# Nanobody edits against a dynein light chain

A tyrosine near the end of a helix marked the site on this dynein light chain from Oligohymenophorea, with a phenylalanine and several acidic side chains close by. All structures and binding outcomes here were computed, and none was measured.

Target sequence: MSHLDKVQPVIKNSDMSVEMQKEVEEVAKKAIDYCNTDKEIATFIKDDFRSRYHGTWHCIVGRNFGSFVTFERSYYIYLYVGQLAILLFKTG

Starting nanobody: EVQLVESGGGLVQPGGSLRLSCAASGFSFNSKVYIGWVRRAPGKGEELVARTVPRIEYTSYADSVKGRFTISADISKNTAYLQMNSLRVEDTAVYYCAKGGGPSGSSVGDYDYWGQGTLVTVSS

Here is the predicted structure of the unmutated complex.
Amino acid sequence: MSHLDKVQPVIKNSDMSVEMQKEVEEVAKKAIDYCNTDKEIATFIKDDFRSRYHGTWHCIVGRNFGSFVTFERSYYIYLYVGQLAILLFKTG
Amino acid sequence: EVQLVESGGGLVQPGGSLRLSCAASGFSFNSKVYIGWVRRAPGKGEELVARTVPRIEYTSYADSVKGRFTISADISKNTAYLQMNSLRVEDTAVYYCAKGGGPSGSSVGDYDYWGQGTLVTVSS
């Protein structure tokens, strides 16, 4: 993994705990390594967090998008891994 | 040609431990695959209790088994394992090893190939 080994995720905005933020960073790197498309990456991350925390989760993955979403307190994160933007949040 | 062969089931007392094995052939664990352990108890539906993507060392567990069960894989032996500790009567089921190739493997329906199952009975 030449490229991803050097990439530190950059959290742009989040109300998650430090522990949850670390989980997101690790799962995002694995998803990018395993998956072939942005949609597959979003699917991987969303399903992982549904397994960990339950509820209804949403994930958007892409390179340049705006967003404004309603979310359950403590369950929102927006981060970059390289140029890839990842939005993950829970609504219930 | 894809085959999954489970072993290691048996009778055990509550609080005991068992280790299940799943020997795979016809595909490599060092590829884009999920391996899951699914259990079926009499009169109940199927439950995906653990899943792994061996190539990237990803694992995930159902709440019912978190902290008690550990899934692992040995890529060189093309074999997956389920270590079951602190067993309870409600863990009694036939345990199946299953393979899928989708992006998440989070649902029983994501698994296309299944082994024959191995019976685990937890009883006093």

Numbering is sequential along each chain and follows no antibody scheme. Both chains began with a Tyr34. In the starting model, binder Lys32, Tyr34, Val53 and Ile56 gathered around target Tyr34, while binder Tyr58 lay against target Phe44 and Asp48. In CDR3, Ser104 and Ser106 hydrogen-bonded to target Asp47.

1. The valine 53 to tyrosine variant was predicted to lose much of its affinity for the target. This CDR2 residue kept its contact with target Tyr34 and reached Phe44, but the binder's own Tyr34 came away from the target's. The two binder rings may have competed for room. The starting design remained the running best.

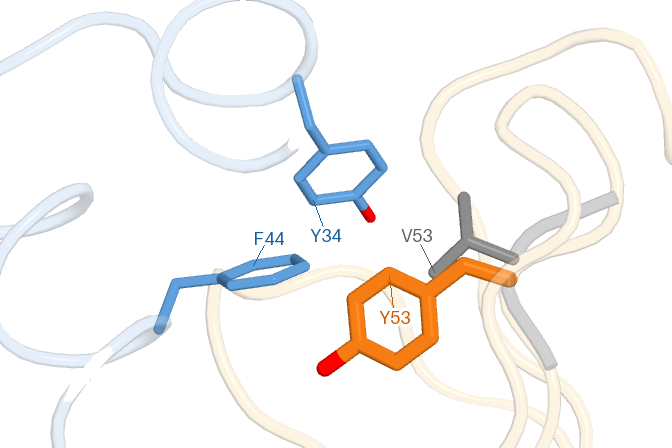
Valine 53 to tyrosine beside target Tyr34 and Phe44, with the old side chain gray, the new one orange and target residues blue. Only one of the repeated predictions is pictured each time, with dashes for its possible hydrogen bonds; the discussion ignores those that don't recur across predictions.

2. Carrying serine 106 to alanine, the modelled complex appeared about as stable as the running best. Alanine still rested against target Asp47 but had no hydroxyl to bond with it, and binder Tyr34 picked up target Phe44. The hydrogen bond seemed either dispensable or offset by the new packing. The edit was not kept.

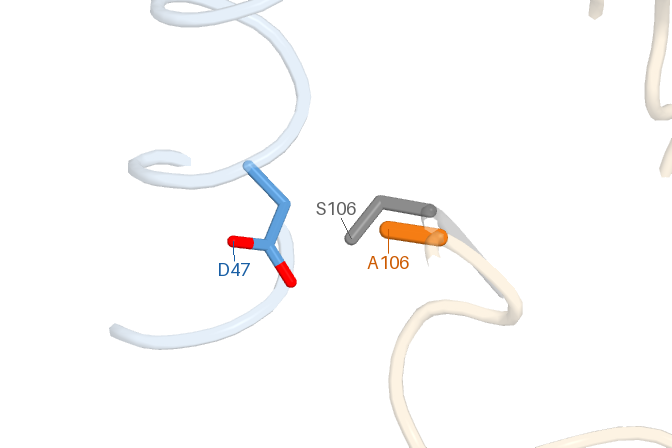
Serine 106 to alanine beside target Asp47.

3. Once tyrosine 34 to aspartate and glutamate 57 to tyrosine were in the sequence, predicted affinity was far lower. The small, charged Asp34 in CDR1 lost the contact with target Tyr34. The nanobody bound in a different orientation, with position 57 trading its backbone hydrogen bond to target Lys30 for contacts with Arg63 and Gln83. Both edits were dropped.

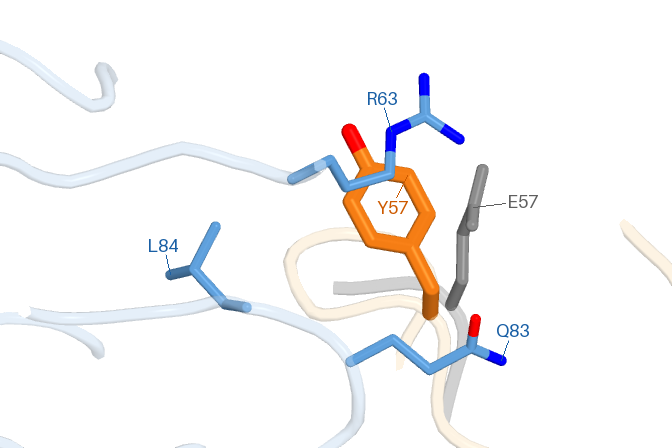
Glutamate 57 to tyrosine near target Arg63, Gln83 and Leu84, with the old binder laid onto the new pose.

4. Proline 103 to tryptophan was a probable large impairment in the computed binding. The new CDR3 side chain kept the contact with target Glu40 and added Cys35, while target Ser51 switched its hydrogen bond from binder Arg51 to binder Ser60. Proline may have held the loop in a useful shape, or the indole may have been too bulky. Proline stayed.

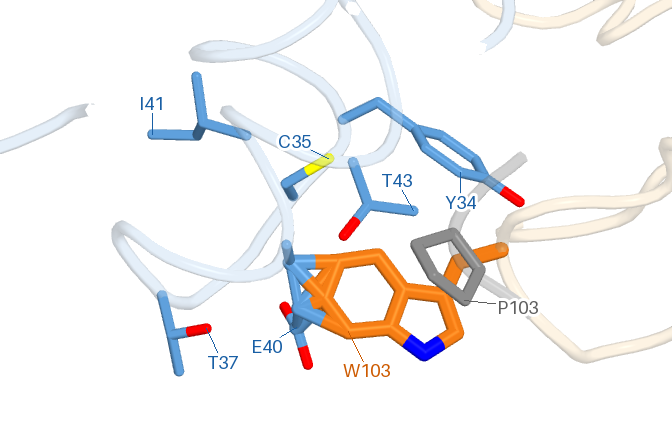
Proline 103 to tryptophan among target Tyr34, Cys35, Glu40 and Thr43.

5. The variant with serine 28 to threonine, threonine 52 to isoleucine, valine 53 to tyrosine and isoleucine 56 to valine was expected to lose a great deal of affinity. Positions 28 and 52 had made no lasting contact, whereas 53 and 56 had both touched target Tyr34. The variant could not be placed reliably, leaving no new contacts to explain the loss, and it was set aside.

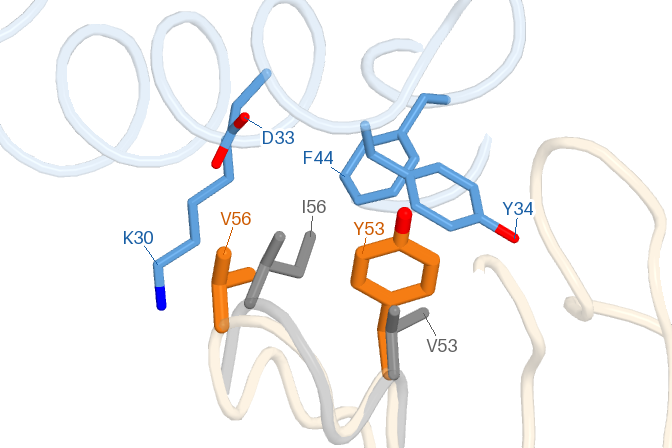
Isoleucine 56 to valine and valine 53 to tyrosine, laid onto the earlier pose near target Lys30, Asp33, Tyr34 and Phe44.

6. Carrying isoleucine 56 to valine alone, the modelled complex appeared more stable than the running best. Isoleucine had touched target Lys30, Tyr34 and Phe44. Valine, one carbon smaller, sat against Lys30 and Asp33, and binder Tyr34 now reached target Phe44. Trimming this side chain may have let CDR2 and its neighbors settle better against the helices. This became the running best.

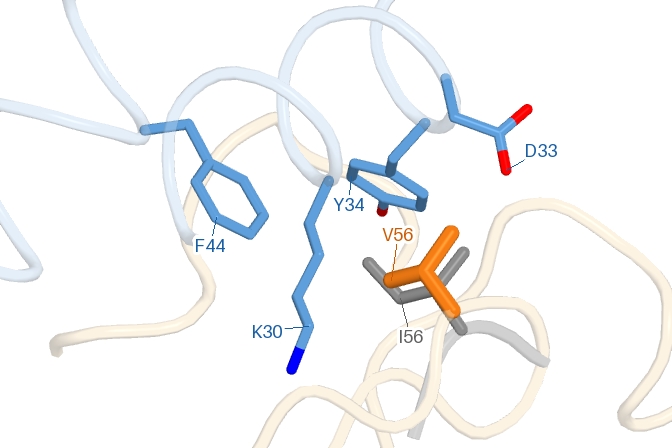
Isoleucine 56 to valine beside target Lys30, Asp33, Tyr34 and Phe44.

7. Once serine 104 to aspartate was in the sequence, computed affinity was much lower. Serine had hydrogen-bonded to target Asp47. Aspartate leaned on target Thr43 and put its negative charge close to that of Asp47, making repulsion a likely cause in this loop arrangement. Binder Arg55 gained a bond to the backbone of target Asp33, but the edit was dropped.

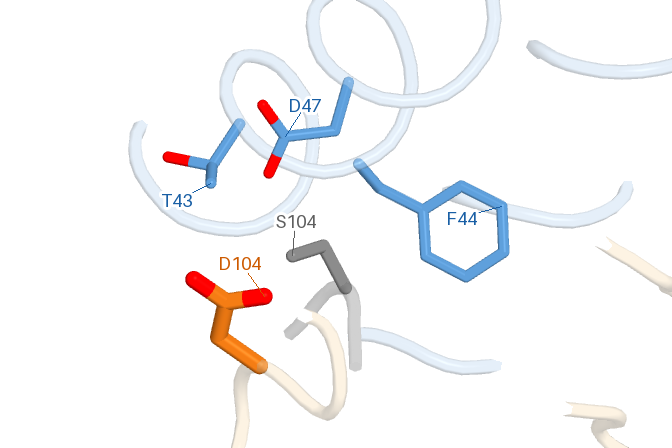
Serine 104 to aspartate beside target Thr43, Phe44 and Asp47.

8. Lysine 32 to asparagine with glycine 102 to threonine was, by prediction, a severe impairment. In CDR1, Lys32 had lain against target Tyr34 and bonded to Asn36, while binder Gly102 had made a backbone hydrogen bond with that same tyrosine. No dependable binding geometry emerged, so the loss could not be traced to either edit. Neither was kept.

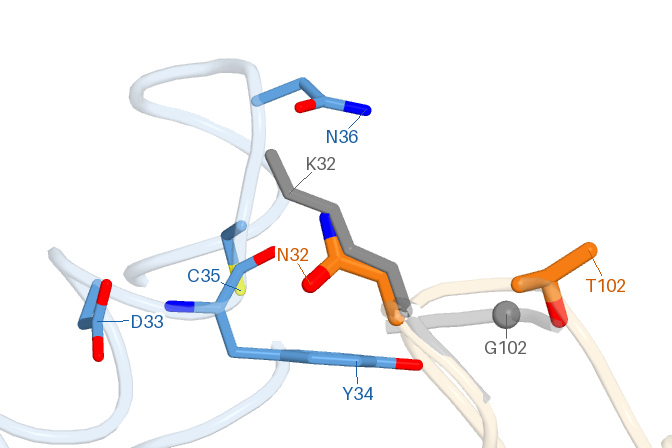
Lysine 32 to asparagine and glycine 102 to threonine, laid onto the earlier pose near target Asp33, Tyr34, Cys35 and Asn36.

9. The variant with arginine 51 to histidine, tyrosine 58 to valine, glycine 102 to tyrosine and proline 103 to isoleucine was predicted to lose affinity heavily. The old residues had spanned the site, touching target Tyr34, Glu40, Thr43, Phe44, Asp48 and Ser51. Valine, for one, lacked the ring and hydroxyl that Tyr58 had offered to target Phe44 and Asp48. The variant's placement was uncertain, and it was discarded.

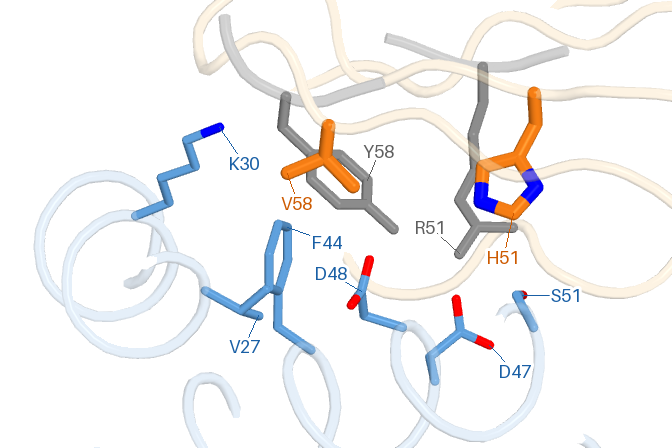
Tyrosine 58 to valine and arginine 51 to histidine near target Phe44, Asp47, Asp48 and Ser51.

10. Carrying arginine 51 to lysine, arginine 55 to tyrosine, glutamate 57 to alanine and glycine 102 to alanine, the modelled complex appeared far less stable than the running best. Position 51 lost its hydrogen bond to target Ser51, and Tyr55 only grazed target Asp33, where arginine had formed a salt bridge. Both alanines kept their backbone bonds, which pointed toward the lost arginines without isolating them. The running best stood.

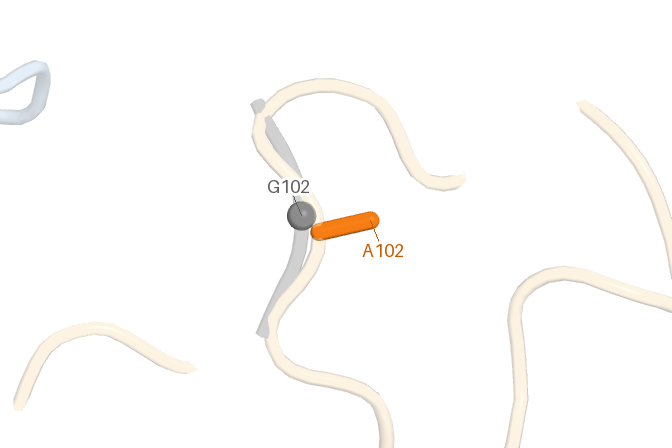
Glycine 102 to alanine, with no target residue near enough to be drawn.

11. Once threonine 52 to isoleucine and valine 53 to tyrosine were in the sequence, predicted affinity was lower. Position 52 stayed out of the interface. Tyr53 again covered target Tyr34 and Phe44, and binder Tyr34 lost both, consistent with crowding between the rings. Binder Lys32 also exchanged its bond to target Asn36 for a salt bridge with Glu40. The pair was not kept.

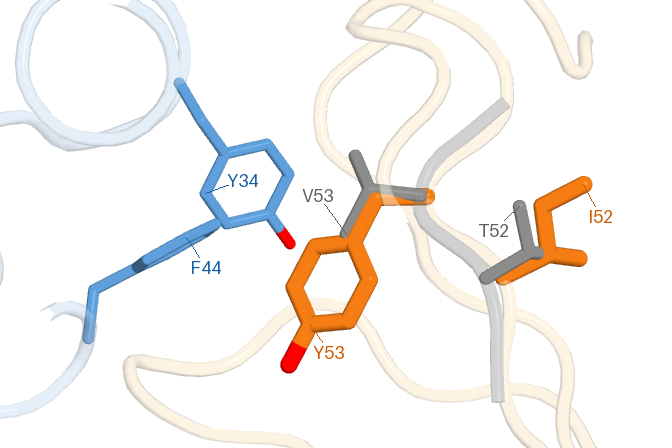
Valine 53 to tyrosine and threonine 52 to isoleucine, shown with target Tyr34 and Phe44.

12. Lysine 32 to phenylalanine, arginine 51 to glycine, valine 53 to isoleucine and tyrosine 58 to lysine together made a large predicted impairment. They altered side chains flanking target Tyr34 and removed those bonded to target Ser51 and Asp48. Even with a lysine that might have paired with Asp48, the model found no convincing fit to interpret. None was carried forward.

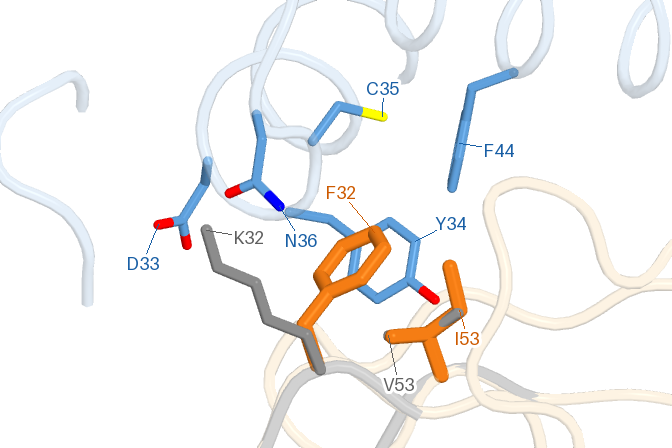
Lysine 32 to phenylalanine and valine 53 to isoleucine, laid onto the earlier pose near target Tyr34, Asn36 and Phe44.

13. The variant with arginine 51 to tyrosine, valine 56 to glutamate, tyrosine 58 to isoleucine and glycine 102 to isoleucine was expected to bind far more weakly. It put an acid where valine had touched target Lys30 and Asp33, and removed the ring that had lain on target Phe44. Either could have hurt, as could the other edits, but the placement was too doubtful to tell. It was dropped.

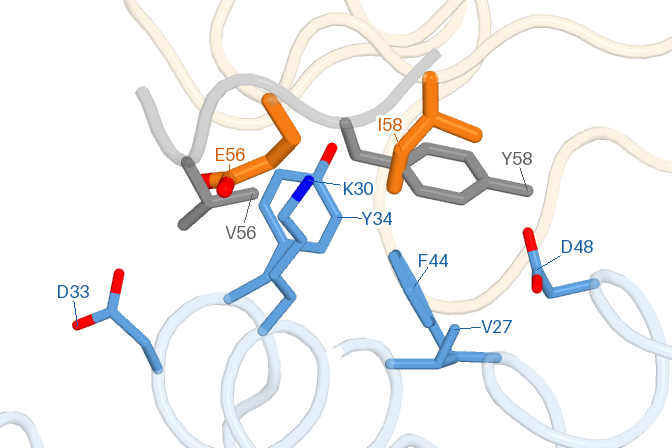
Tyrosine 58 to isoleucine and valine 56 to glutamate near target Lys30, Asp33, Phe44 and Asp48.

14. Carrying lysine 32 to leucine, valine 56 to tryptophan, serine 104 to tyrosine and serine 106 to phenylalanine, the computed complex appeared much less stable than the running best. Large rings replaced the small residues facing target Lys30, Asp33 and Asp47, and leucine could not repeat lysine's bond to target Asn36. Crowding and lost hydrogen bonds were plausible causes, though no reliable structure showed them. The edits were discarded.

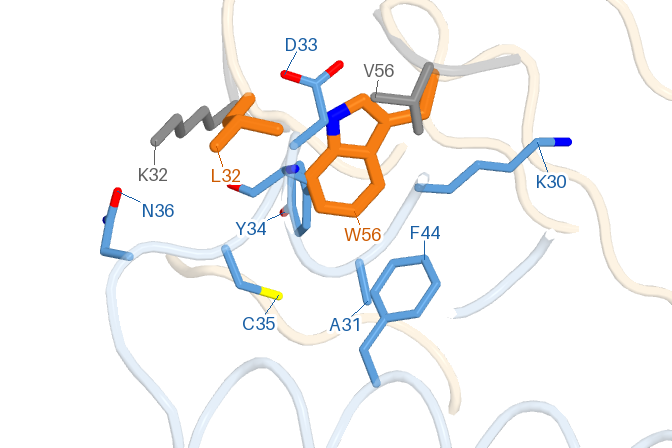
Valine 56 to tryptophan and lysine 32 to leucine, laid onto the earlier pose near target Lys30, Asp33, Tyr34 and Asn36.

15. Once asparagine 30 to serine and tyrosine 34 to leucine were in the sequence, predicted affinity was higher. Binder position 30 had no stable contact before or after. Leu34 still met target Tyr34 but no longer reached Phe44. Unlike the aspartate of step 3, leucine kept this spot hydrophobic, although the contacts did not explain the gain. Both CDR1 edits joined Val56 in the running best.

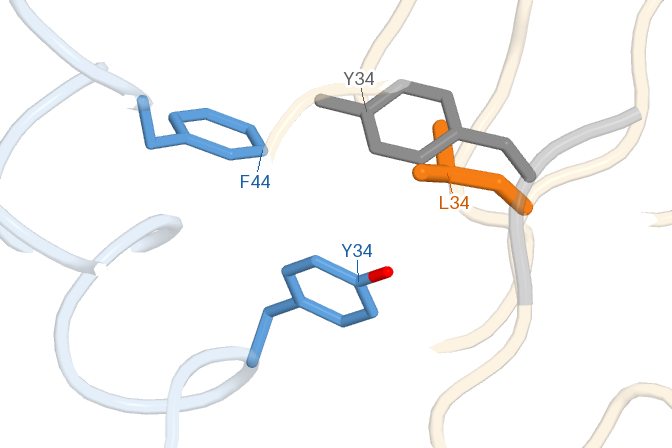
Binder tyrosine 34 to leucine beside target Tyr34 and Phe44.

16. Valine 53 to tyrosine, serine 104 to aspartate, serine 106 to glycine and aspartate 110 to serine were together a probable improvement in computed binding. Tyr53 covered target Tyr34 and Phe44, while binder Leu34 and Gly102 loosened from target Tyr34. Asp104 only brushed target Thr43 and Asp47, and Gly106 made a backbone hydrogen bond to Asp47. Binder Arg51 formed a salt bridge with target Asp47 and bonded to Ser51, whose backbone lost its bond to binder Lys66. Binder Arg55 bonded to the backbone of target Asp33, and position 110 stayed out of contact. Tyr53 and Asp104 had each fared badly alone, so context evidently mattered. Tyr53 perhaps benefited from having no rival ring at binder position 34, and glycine may have let CDR3 turn Asp104 away from the target's acid. No single edit could be credited, and all four entered the running best.

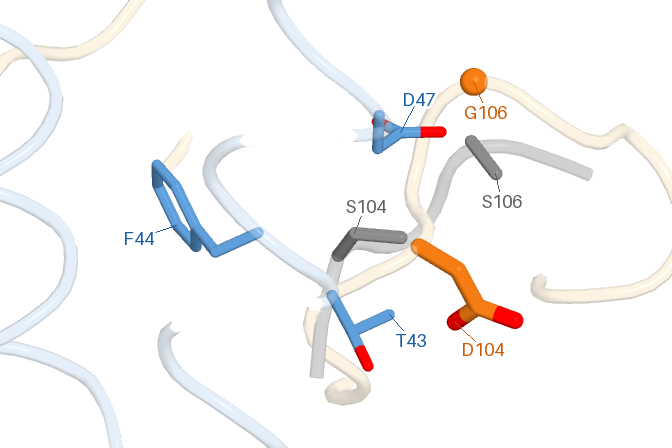
Serine 104 to aspartate and serine 106 to glycine beside target Thr43, Phe44 and Asp47.

17. The variant with leucine 34 to arginine, glycine 101 to leucine, glycine 102 to asparagine and aspartate 104 to asparagine was predicted to lose affinity sharply. Gly101 had made a backbone hydrogen bond with target Tyr34, and the other three had touched the target only lightly. Added bulk around that tyrosine may have been the trouble, but the variant had no trustworthy placement. It was set aside.

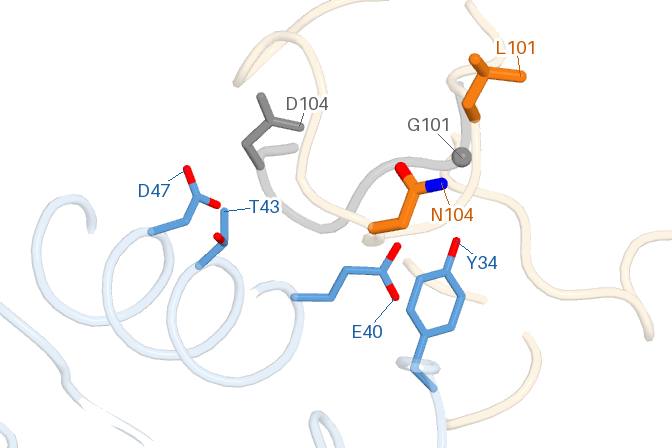
Aspartate 104 to asparagine and glycine 101 to leucine, laid onto the earlier pose near target Tyr34, Glu40, Thr43 and Asp47.

18. Carrying glycine 101 to serine, the modelled complex appeared about as stable as the running best. The backbone hydrogen bond with target Tyr34 persisted, suggesting that a small side chain fitted here but added little. Glycine was retained.

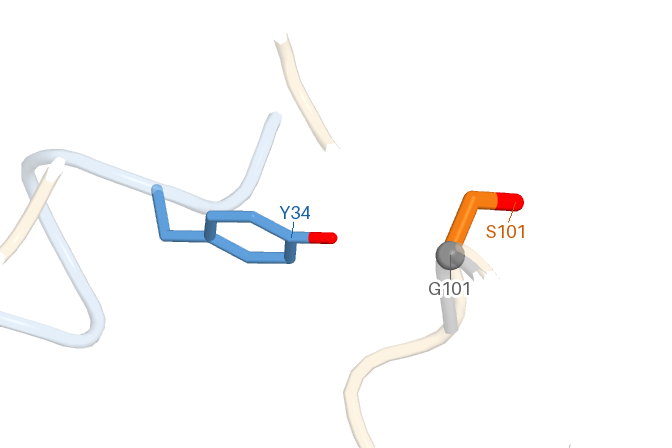
Glycine 101 to serine beside target Tyr34.

The best design overall came from step 16 and was predicted to bind far better than the start, with a confidently modelled interface. Its new residues were Ser30, Leu34, Tyr53, Val56, Asp104, Gly106 and Ser110.

Final sequence: EVQLVESGGGLVQPGGSLRLSCAASGFSFSSKVLIGWVRRAPGKGEELVARTYPRVEYTSYADSVKGRFTISADISKNTAYLQMNSLRVEDTAVYYCAKGGGPDGGSVGSYDYWGQGTLVTVSS

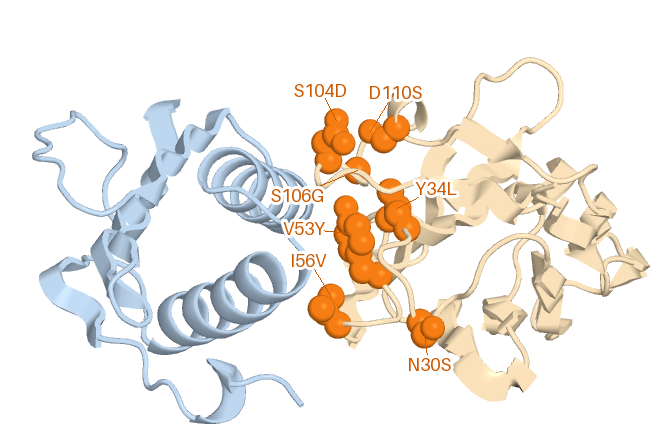
The whole final complex, with the target pale blue, the binder pale orange and the side chains that differ from the start as orange spheres.

The predictions favored a binder that covered target Tyr34 and Phe44 without crowding them. CDR2 carried much of that surface, with tyrosines at 53 and 58 and a compact valine at 56, flanked by binder Lys32 and Pro103. Tyrosine at 53 was favored only in a design that also had leucine at binder position 34. Around this patch, the favored design paired binder Arg51 with target Asp47 and Ser51, binder Arg55 with target Asp33, and binder Tyr58 with target Asp48. In CDR3, small residues at 101, 105 and 106 suited backbone hydrogen bonding with target Tyr34 and Asp47.

The predictions disfavored tyrosines at both binder positions 34 and 53, tryptophan at 103, and an acid held close to target Asp47. Every variant that replaced binder Lys32, Arg51, Tyr58 or Gly102, or put a charge at binder position 34, was also predicted to bind far worse, though those edits were only tried alongside others.